# Shaping a minibinder against ApaG

Target, the bacterial protein ApaG: MSGRVRALKVEVKTAFLGEEVKPGGGERYMFAYTVTMENTGTIPARLLGRRWVITDANGKRIEVVGEGVVGEHPYLRPGEAFQYTSSAAIETPVGSMHGSYQMVADDGVPFDAPIEPFSLAIPRNKLH

Starting minibinder, 83 residues: RRRPPFPDPSPAVVIDVRRGRARLTLALAGEVFVLRIRIRRRGDPAAPATLTYRIPPRLRRALRNPVYRRFLRVVLRELARRR

This is the structural model for those sequences.
């Protein structure tokens, strides 16, 4: 007999997309983030939602909560992976993101998959 | 019921990869685009794959925005390097 394991491995890569001018003026720095998630547990699970916390260099914090990701609710069997790319904006050339995915396993048990903090930063040659 | 909204902020993409092909569903400026890609891998596993695709005129117009153009470039680079 083996116990049920509910686990999702999350990896994130980022890339700077450029600057935009906000409505009403001021700058924002756009970043792409590519998420790879893999079911490392022993039971299938479905993604229900996401929570992101985005923090800029001035300490301004924005929380984004939503259903699904990119219009989908991925269903992952053990060993299966899902990848998507989305974007985020911050008002400073550096900042950070972290969060979680809200999952439900096939046995009806909900669990969160943490997203470890990562940096958003423009390329070093533009920080001079 | 028309079409489901794409709830995430633009730009965003979902990539569906099948044997030798990928379908990208892109959300740019509140619109959705599909880009179909052929993927050819060479014998060297360290080399990135060759991607073949045509950009439809509607998508080409959206890519006048340099942020969206760079977003697509990032996505294609990651797809070519993926194992």
């Amino acid at each position: 007999m083996s116990g049920r394991v509910r686990a999702l491995k999350v990896e994130v890569k980022t890339a700077f997309l450029g600057e935009e001018v906000k409505p009403g003026g001021g700058e924002r720095y756009m970043f792409a983030y590519t998420v790879t998630m893999e079911n490392t547990g022993t039971i299938p699970a479905r993604l229900l939602g996401r929570r992101w916390v985005i923090t800029d260099a001035n300490g301004k914090r924005i929380e984004v909560v939503g259903e699904g990701v990119v219009g989908e609710h991925p269903y992952l069997r053990p060993g299966e992976a899902f990848q998507y790319t989305s974007s985020a904006a911050i008002e400073t050339p550096v900042g950070s993101m972290h969060g979680s995915y809200q999952m439900v396993a096939d046995d009806g048990v909900p669990f969160d998959a943490p997203i470890e903090p990562f940096s958003l930063a423009i390329p070093r040659n533009k920080l001079h | 019921r028309r079409r489901p909204p794409f709830p995430d902020p633009s730009p965003a993409v979902v990539i569906d990869v099948r044997r030798g092909r990928a379908r990208l569903t892109l959300a740019l400026a509140g619109e959705v685009f599909v880009l179909r890609i052929r993927i050819r891998r060479r014998g060297d596993p360290a080399a990135p794959a060759t991607l073949t695709y045509r950009i439809p005129p509607r998508l080409r117009r959206a890519l006048r925005n340099p942020v969206y153009r760079r977003f697509l470039r990032v996505v294609l680079r990651e797809l070519a390097r993926r194992r």

The site is mostly beta sheet. The binder's first strand pairs with ApaG's backbone at Thr85 and Ser87, and the loop before it reaches target Val70. The binder's second helix lies across target Leu17, Met30 and Ala32 and forms a salt bridge with target Lys13. All structures and outcomes here are computed predictions, and none comes from an assay.

## The loop and the helix face

Trial 1 changes binder Ser10, a loop residue with a backbone hydrogen bond to target Ser87, to Met. In this model, the replacement appears to leave the binder worse at binding ApaG, so the starting design remains the current lead. The complex cannot be placed reliably, which leaves no contacts to explain the loss.

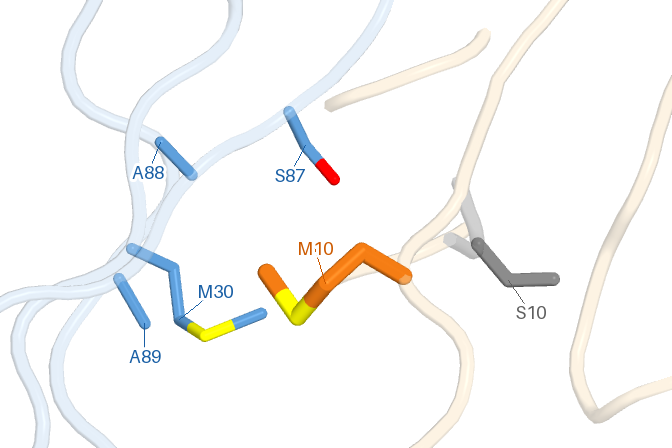
Ser10 to Met, with the old side chain in gray, the new one in orange, and target Met30, Ser87, Ala88 and Ala89 in blue. Only one of the repeated predictions is pictured each time, with dashes for its possible hydrogen bonds; the text counts only contacts that most of the models share.

Trial 2 changes Phe71 to Gly in the binder's helix, where the ring rests against target Leu17, Ala32, Thr85 and Ser86. The predicted interface is much less stable, and no dependable pose emerges. Glycine probably both empties a hydrophobic contact patch and loosens the helix.

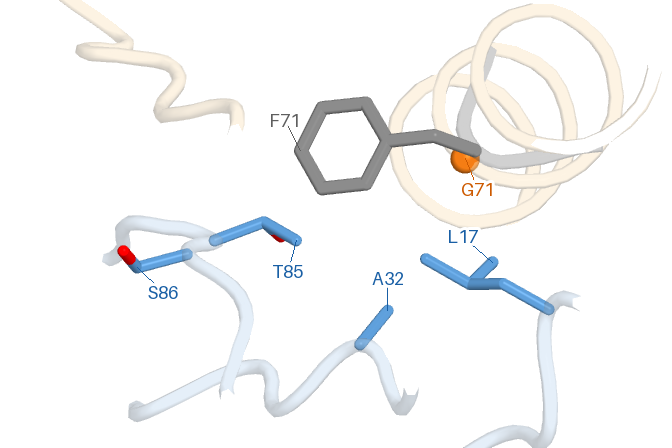
Phe71 to Gly, with target Leu17, Ala32, Thr85 and Ser86.

Trial 3 combines Pro7 to Asp and Ser10 to Met in the binder's loop with Ile15 to Thr in its strand. Pro7 has no steady partner, Ser10 bonds to target Ser87, and Ile15 grazes target Gln83. The short version: much better predicted binding, and all three replacements enter the current lead.

Asp7 forms a salt bridge with target Arg50, Met10 lies against target Ser87, and Thr15 brushes target Glu72. The strand pairing changes too: binder Pro11 leaves target Ser87 for Val70, while binder Ala12 gains a backbone bond to target Thr85. The charge pair and the new pairing may both help, but no replacement can be credited alone. Since Met10 loses by itself, its effect seems to depend on context.

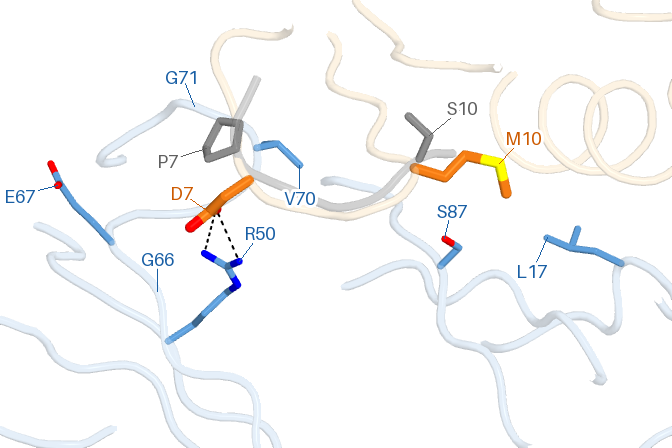
Ser10 to Met and Pro7 to Asp, with target residues including Leu17, Arg50, Val70 and Ser87.

Trial 4 changes binder Pro9, a loop residue skimming target Ser86 and Ser87, to Gln. Modelled binding appears no better or worse, and the current lead stands. Gln9 only brushes target Met30 and Ser87, though binder Met10 gains a backbone hydrogen bond to the latter. Neither side chain seems engaged enough to matter.

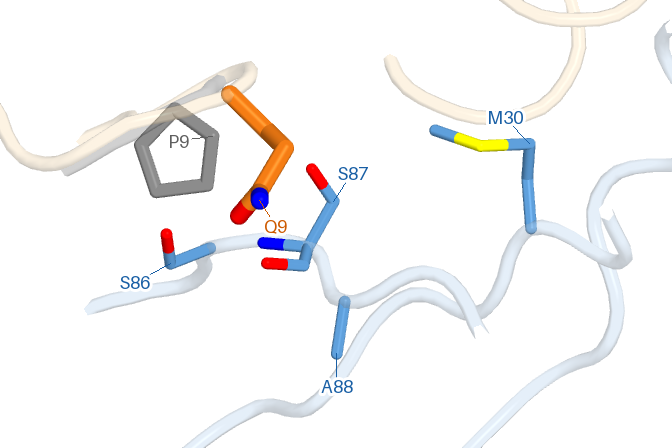
Pro9 to Gln, with target Met30, Ser86, Ser87 and Ala88.

Trial 5 makes three binder loop replacements: Phe6 to Gln, Asp8 to Asn and Asn65 to Ser. Phe6 covers target Val70 and Gly71, Asp8 has its own salt bridge to target Arg50, and Asn65 just reaches target Glu20. The resulting interface is predicted to be far less stable, and the set is dropped.

Gln6 and Ser65 hold no steady contact, and Asn8 merely grazes target Ser87. The pose shifts, with binder Asp7 also losing target Arg50 and the strand returning toward its earlier pairing. Removing a charge and a ring together may release the loop, though their effects cannot be separated.

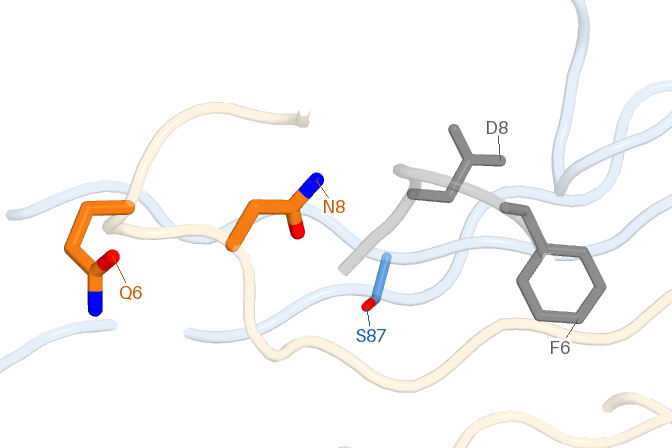
Asp8 to Asn and Phe6 to Gln, with target Ser87 and the old binder overlaid on the new pose.

Trial 6 changes binder Met10 to Phe, Ala12 to Gly and Glu78 to Asp. Met10 rests on target Ser87, Ala12 pairs with target Thr85, and Glu78, in the helix, bridges to target Lys13 while touching Thr34. The likely result is much weaker predicted binding, so none is kept.

In a shifted pose, Phe10 and Gly12 make only glancing contacts, and the backbone bond at position 12 disappears. Asp78 hydrogen-bonds to target Thr34 and Thr85 but lacks the salt bridge. A floppier strand and an acid with shorter reach are both plausible causes.

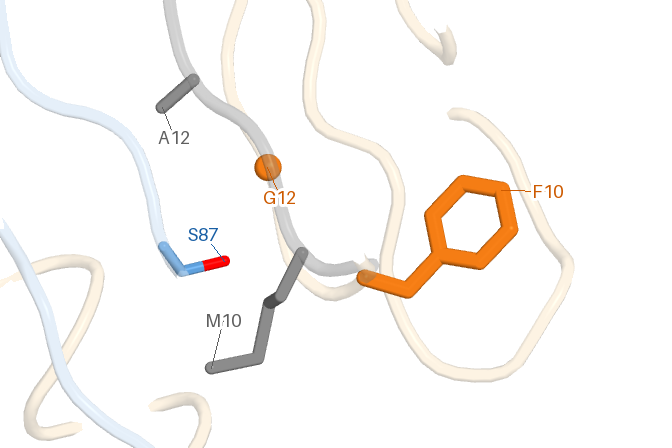
Met10 to Phe and Ala12 to Gly, with target Ser87 and the old binder overlaid on the new pose.

Trial 7 changes binder Phe6, on target Val70 and Gly71, to Tyr. In this model, the binder appears to hold ApaG about as well, and Phe stays. Tyr6 settles against target Ile62 instead, suggesting that a ring here has more than one acceptable resting place.

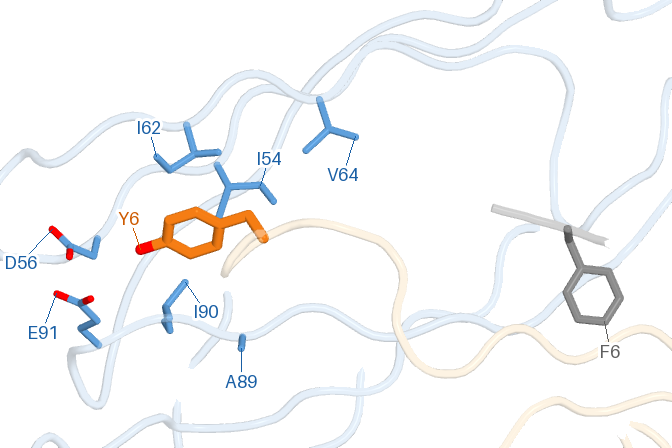
Phe6 to Tyr, with target residues including Ile54, Ile62 and Val64, and the old binder overlaid on the new pose.

Trial 8 combines Asp7 to Glu in the binder's loop with Pro66 to Ile and Val75 to Leu in its helix. Asp7 pairs with target Arg50, Pro66 skims target Leu17, and Val75 sits on target Thr85. The modelled interface is much less stable, and the current lead is unchanged.

Ile66 and Leu75 keep the same partners, whereas Glu7 loses the salt bridge and only brushes target Arg50, Val64 and Gly66. The longer acid may fit poorly despite its identical charge, although the helix replacements could also contribute.

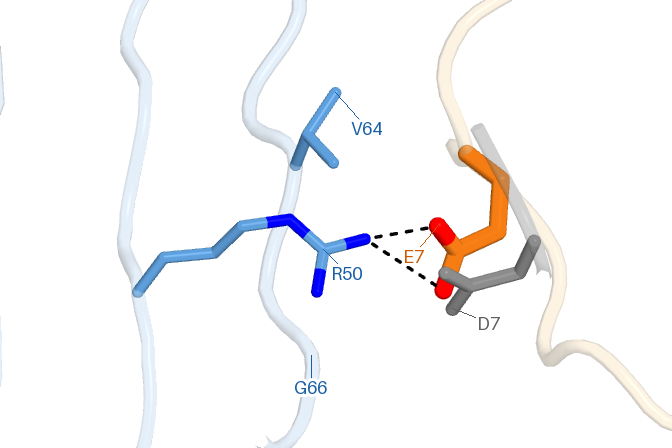
Asp7 to Glu, with target Arg50, Val64 and Gly66, and the old binder overlaid on the new pose.

## The helix beside ApaG's Leu17

Trial 9 changes binder Val67, nestled against target Leu17, Gly18, Glu20 and Met30, to Ile. The short version: likely no change in predicted binding, so Val stays. Ile67 meets the same residues, and its extra carbon apparently adds little.

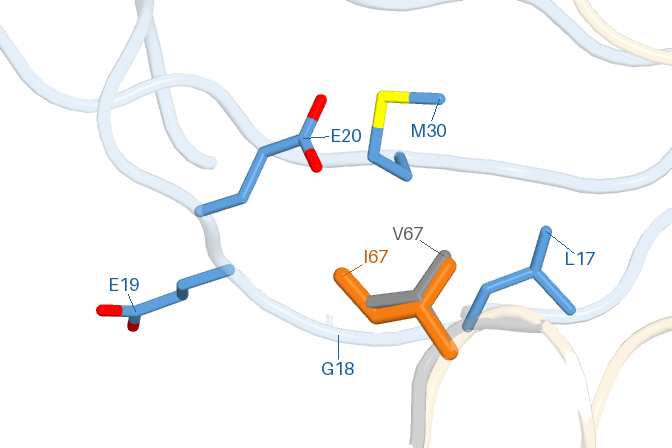
Val67 to Ile, with target Leu17 through Glu20 and Met30.

Trial 10 changes binder Arg70, which leans on target Leu17, to Glu. Computed binding appears about the same, and Arg is retained. Glu70 leans on that leucine too, and binder Val74 picks up target Ala15. The contact probably uses the side chain's carbon stem, which would explain the tolerance of charge reversal.

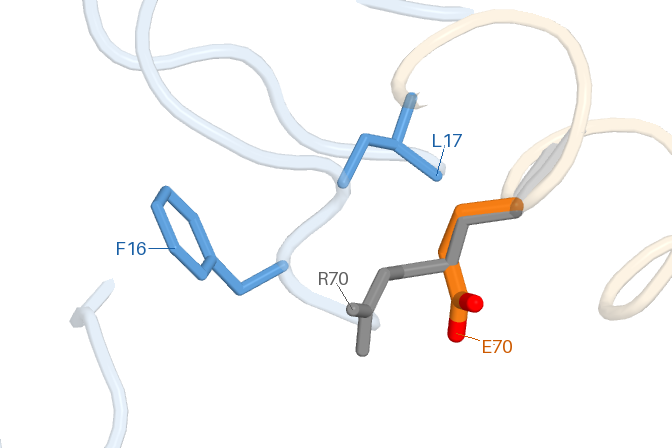
Arg70 to Glu, with target Phe16 and Leu17.

## The paired strand and its surroundings

Trial 11 changes Pro11, which begins the binder's strand and touches target Val70, to Ala. The predicted interface is more stable, and Ala11 joins the current lead.

Ala11 sits against target Ser86. Its neighbour Met10 now reaches target Leu17, makes a backbone hydrogen bond to target Ser86, and pairs backbone to backbone with target Ser87. Proline restricts backbone geometry, so removing it plausibly lets this segment lie along ApaG's strand more fully.

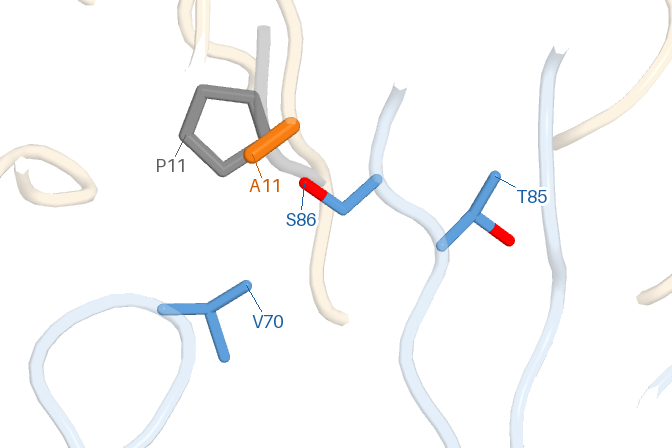
Pro11 to Ala, with target Val70, Thr85 and Ser86.

Trial 12 changes Arg82 to His in the binder's tail, where the arginine touches and hydrogen-bonds to target Gln83. Expected binding is essentially unchanged, and Arg stays. His82 has no lasting contact, so that probably exposed hydrogen bond seems to be worth little.

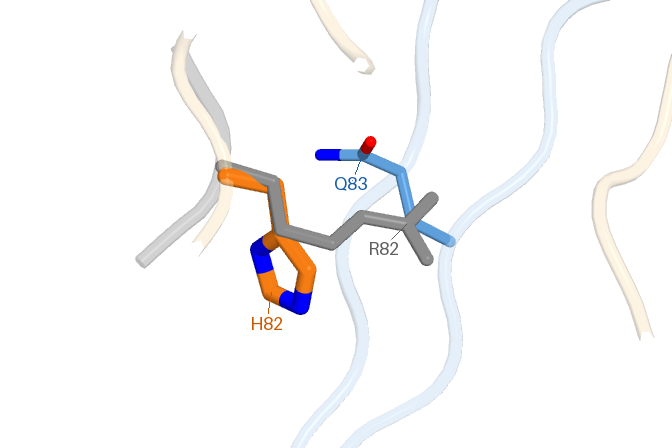
Arg82 to His, with target Gln83.

Trial 13 changes binder Phe6 to Val, Ala12 to Leu and Arg82 to Asp. In the current lead, Phe6 only grazes target Arg50, Ala12 pairs with target Thr85, and Arg82 bonds to target Gln83. In this model, the set appears to leave the binder far worse at binding, and it is discarded.

Val6 and Asp82 have no steady partners. Leu12 keeps the backbone bond and presses on target Thr85, while binder Val13 loses target Tyr84. Extra bulk may disturb the strand, but this trial does not isolate it.

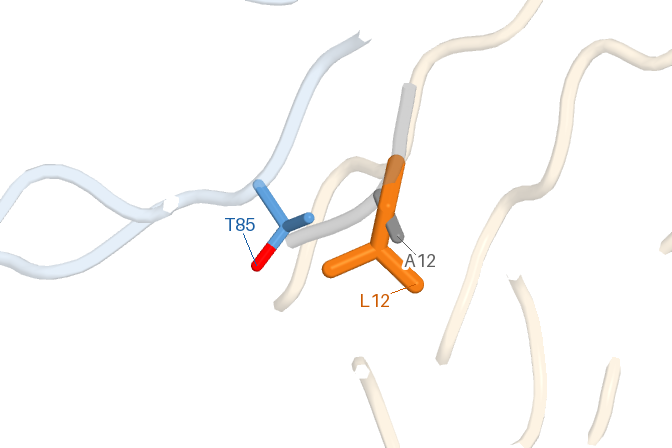
Ala12 to Leu, with target Thr85.

## Across the sheet face

Trial 14 changes binder Phe6 to Asn, Phe71 to Trp and Glu78 to Arg. Phe6 skims target Arg50, Phe71 fills the patch around target Ala32, and Glu78 bridges to target Lys13. The computed interface is far less stable, so nothing carries forward.

Asn6 remains marginal. Trp71 covers much the same patch and hydrogen-bonds to the backbone of target Ser86, while Arg78 trades the salt bridge for hydrogen bonds to target Lys13, Thr14 and Thr34. Binder Met10 loses target Leu17. Crowding by the larger ring, or a positive charge beside lysine, may outweigh the added bonds.

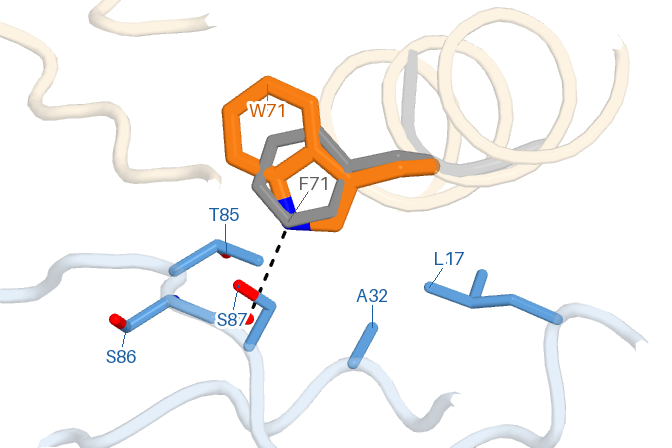
Phe71 to Trp, with target Leu17, Ala32 and Thr85 through Ser87.

Trial 15 changes binder Phe6 to Asp, Val67 to Arg and Arg70 to Tyr. Phe6 brushes target Arg50, Val67 covers target Leu17, Gly18 and Met30, and Arg70 shares that leucine. The short version: likely worse binding in the model, and the current lead holds.

Asp6 just reaches target Arg28, and Tyr70 stays on target Leu17. Arg67 gains a salt bridge to target Glu20 and keeps Met30, but gives up Leu17 and Gly18. An exposed charge pair may not repay the lost packing, though the other replacements cloud that reading.

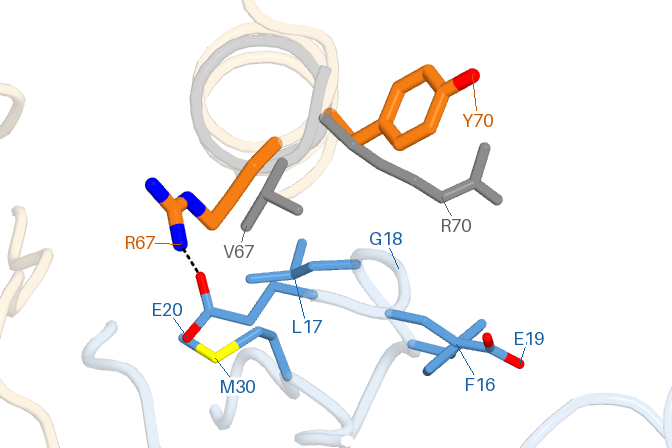
Val67 to Arg and Arg70 to Tyr, with target Phe16 through Glu20 and Met30.

Trial 16 changes binder Met10 to Pro. The methionine touches target Leu17 and Ser87, with backbone bonds to target Ser86 and Ser87. Modelled binding appears neither better nor worse, so Met stays. Pro10 loses target Leu17 and Ser86 but preserves the pairing with Ser87, suggesting that the backbone matters more than the side chain in this setting.

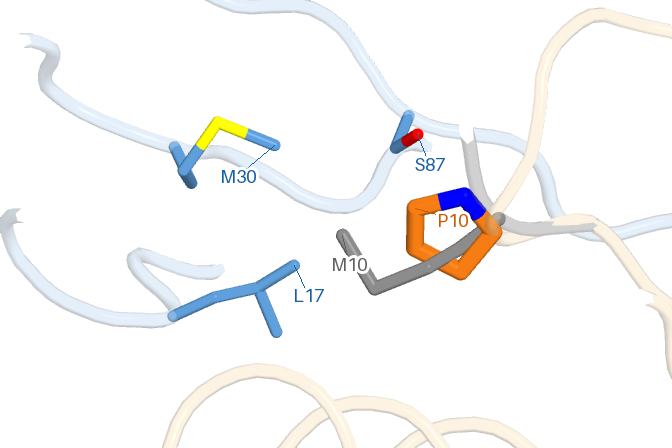
Met10 to Pro, with target Leu17, Met30 and Ser87.

## The whole interface

The best design comes from trial 11 and carries Pro7 to Asp, Ser10 to Met, Pro11 to Ala and Ile15 to Thr. It is predicted to bind far better than the start, with a confidently modelled interface.

Final sequence: RRRPPFDDPMAAVVTDVRRGRARLTLALAGEVFVLRIRIRRRGDPAAPATLTYRIPPRLRRALRNPVYRRFLRVVLRELARRR

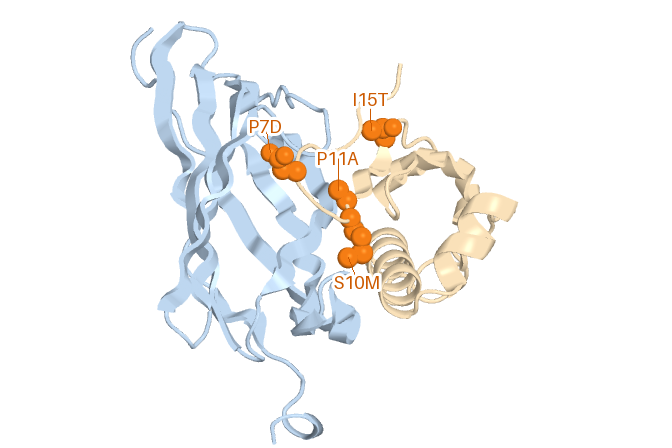
The final complex, with ApaG in pale blue, the binder in pale orange, and side chains that differ from the start as orange spheres.

The predictions favor a binder whose backbone at positions 10 and 12 pairs with target Ser87 and Thr85. They prefer Ala over Pro at binder position 11 and retain Ala12, with Val13 against target Val70, Phe82 and Tyr84. On the binder's helix, they favor Phe71 over target Leu17 and Ala32, Val or Ile at 67, and Glu78 within reach of target Lys13. Binder Asp7 and Asp8 look worth keeping, although their salt bridges to target Arg50 are not among the final design's steady contacts.

Binder positions 9, 70 and 82 tolerate the single replacements tried, as does position 6 with Tyr. The clearest thing to avoid is Gly at 71. Evidence from combined replacements also argues, less firmly, against Gly or Leu at 12, Arg at 67, Trp at 71, Asp or Arg at 78, and losing the ring at 6.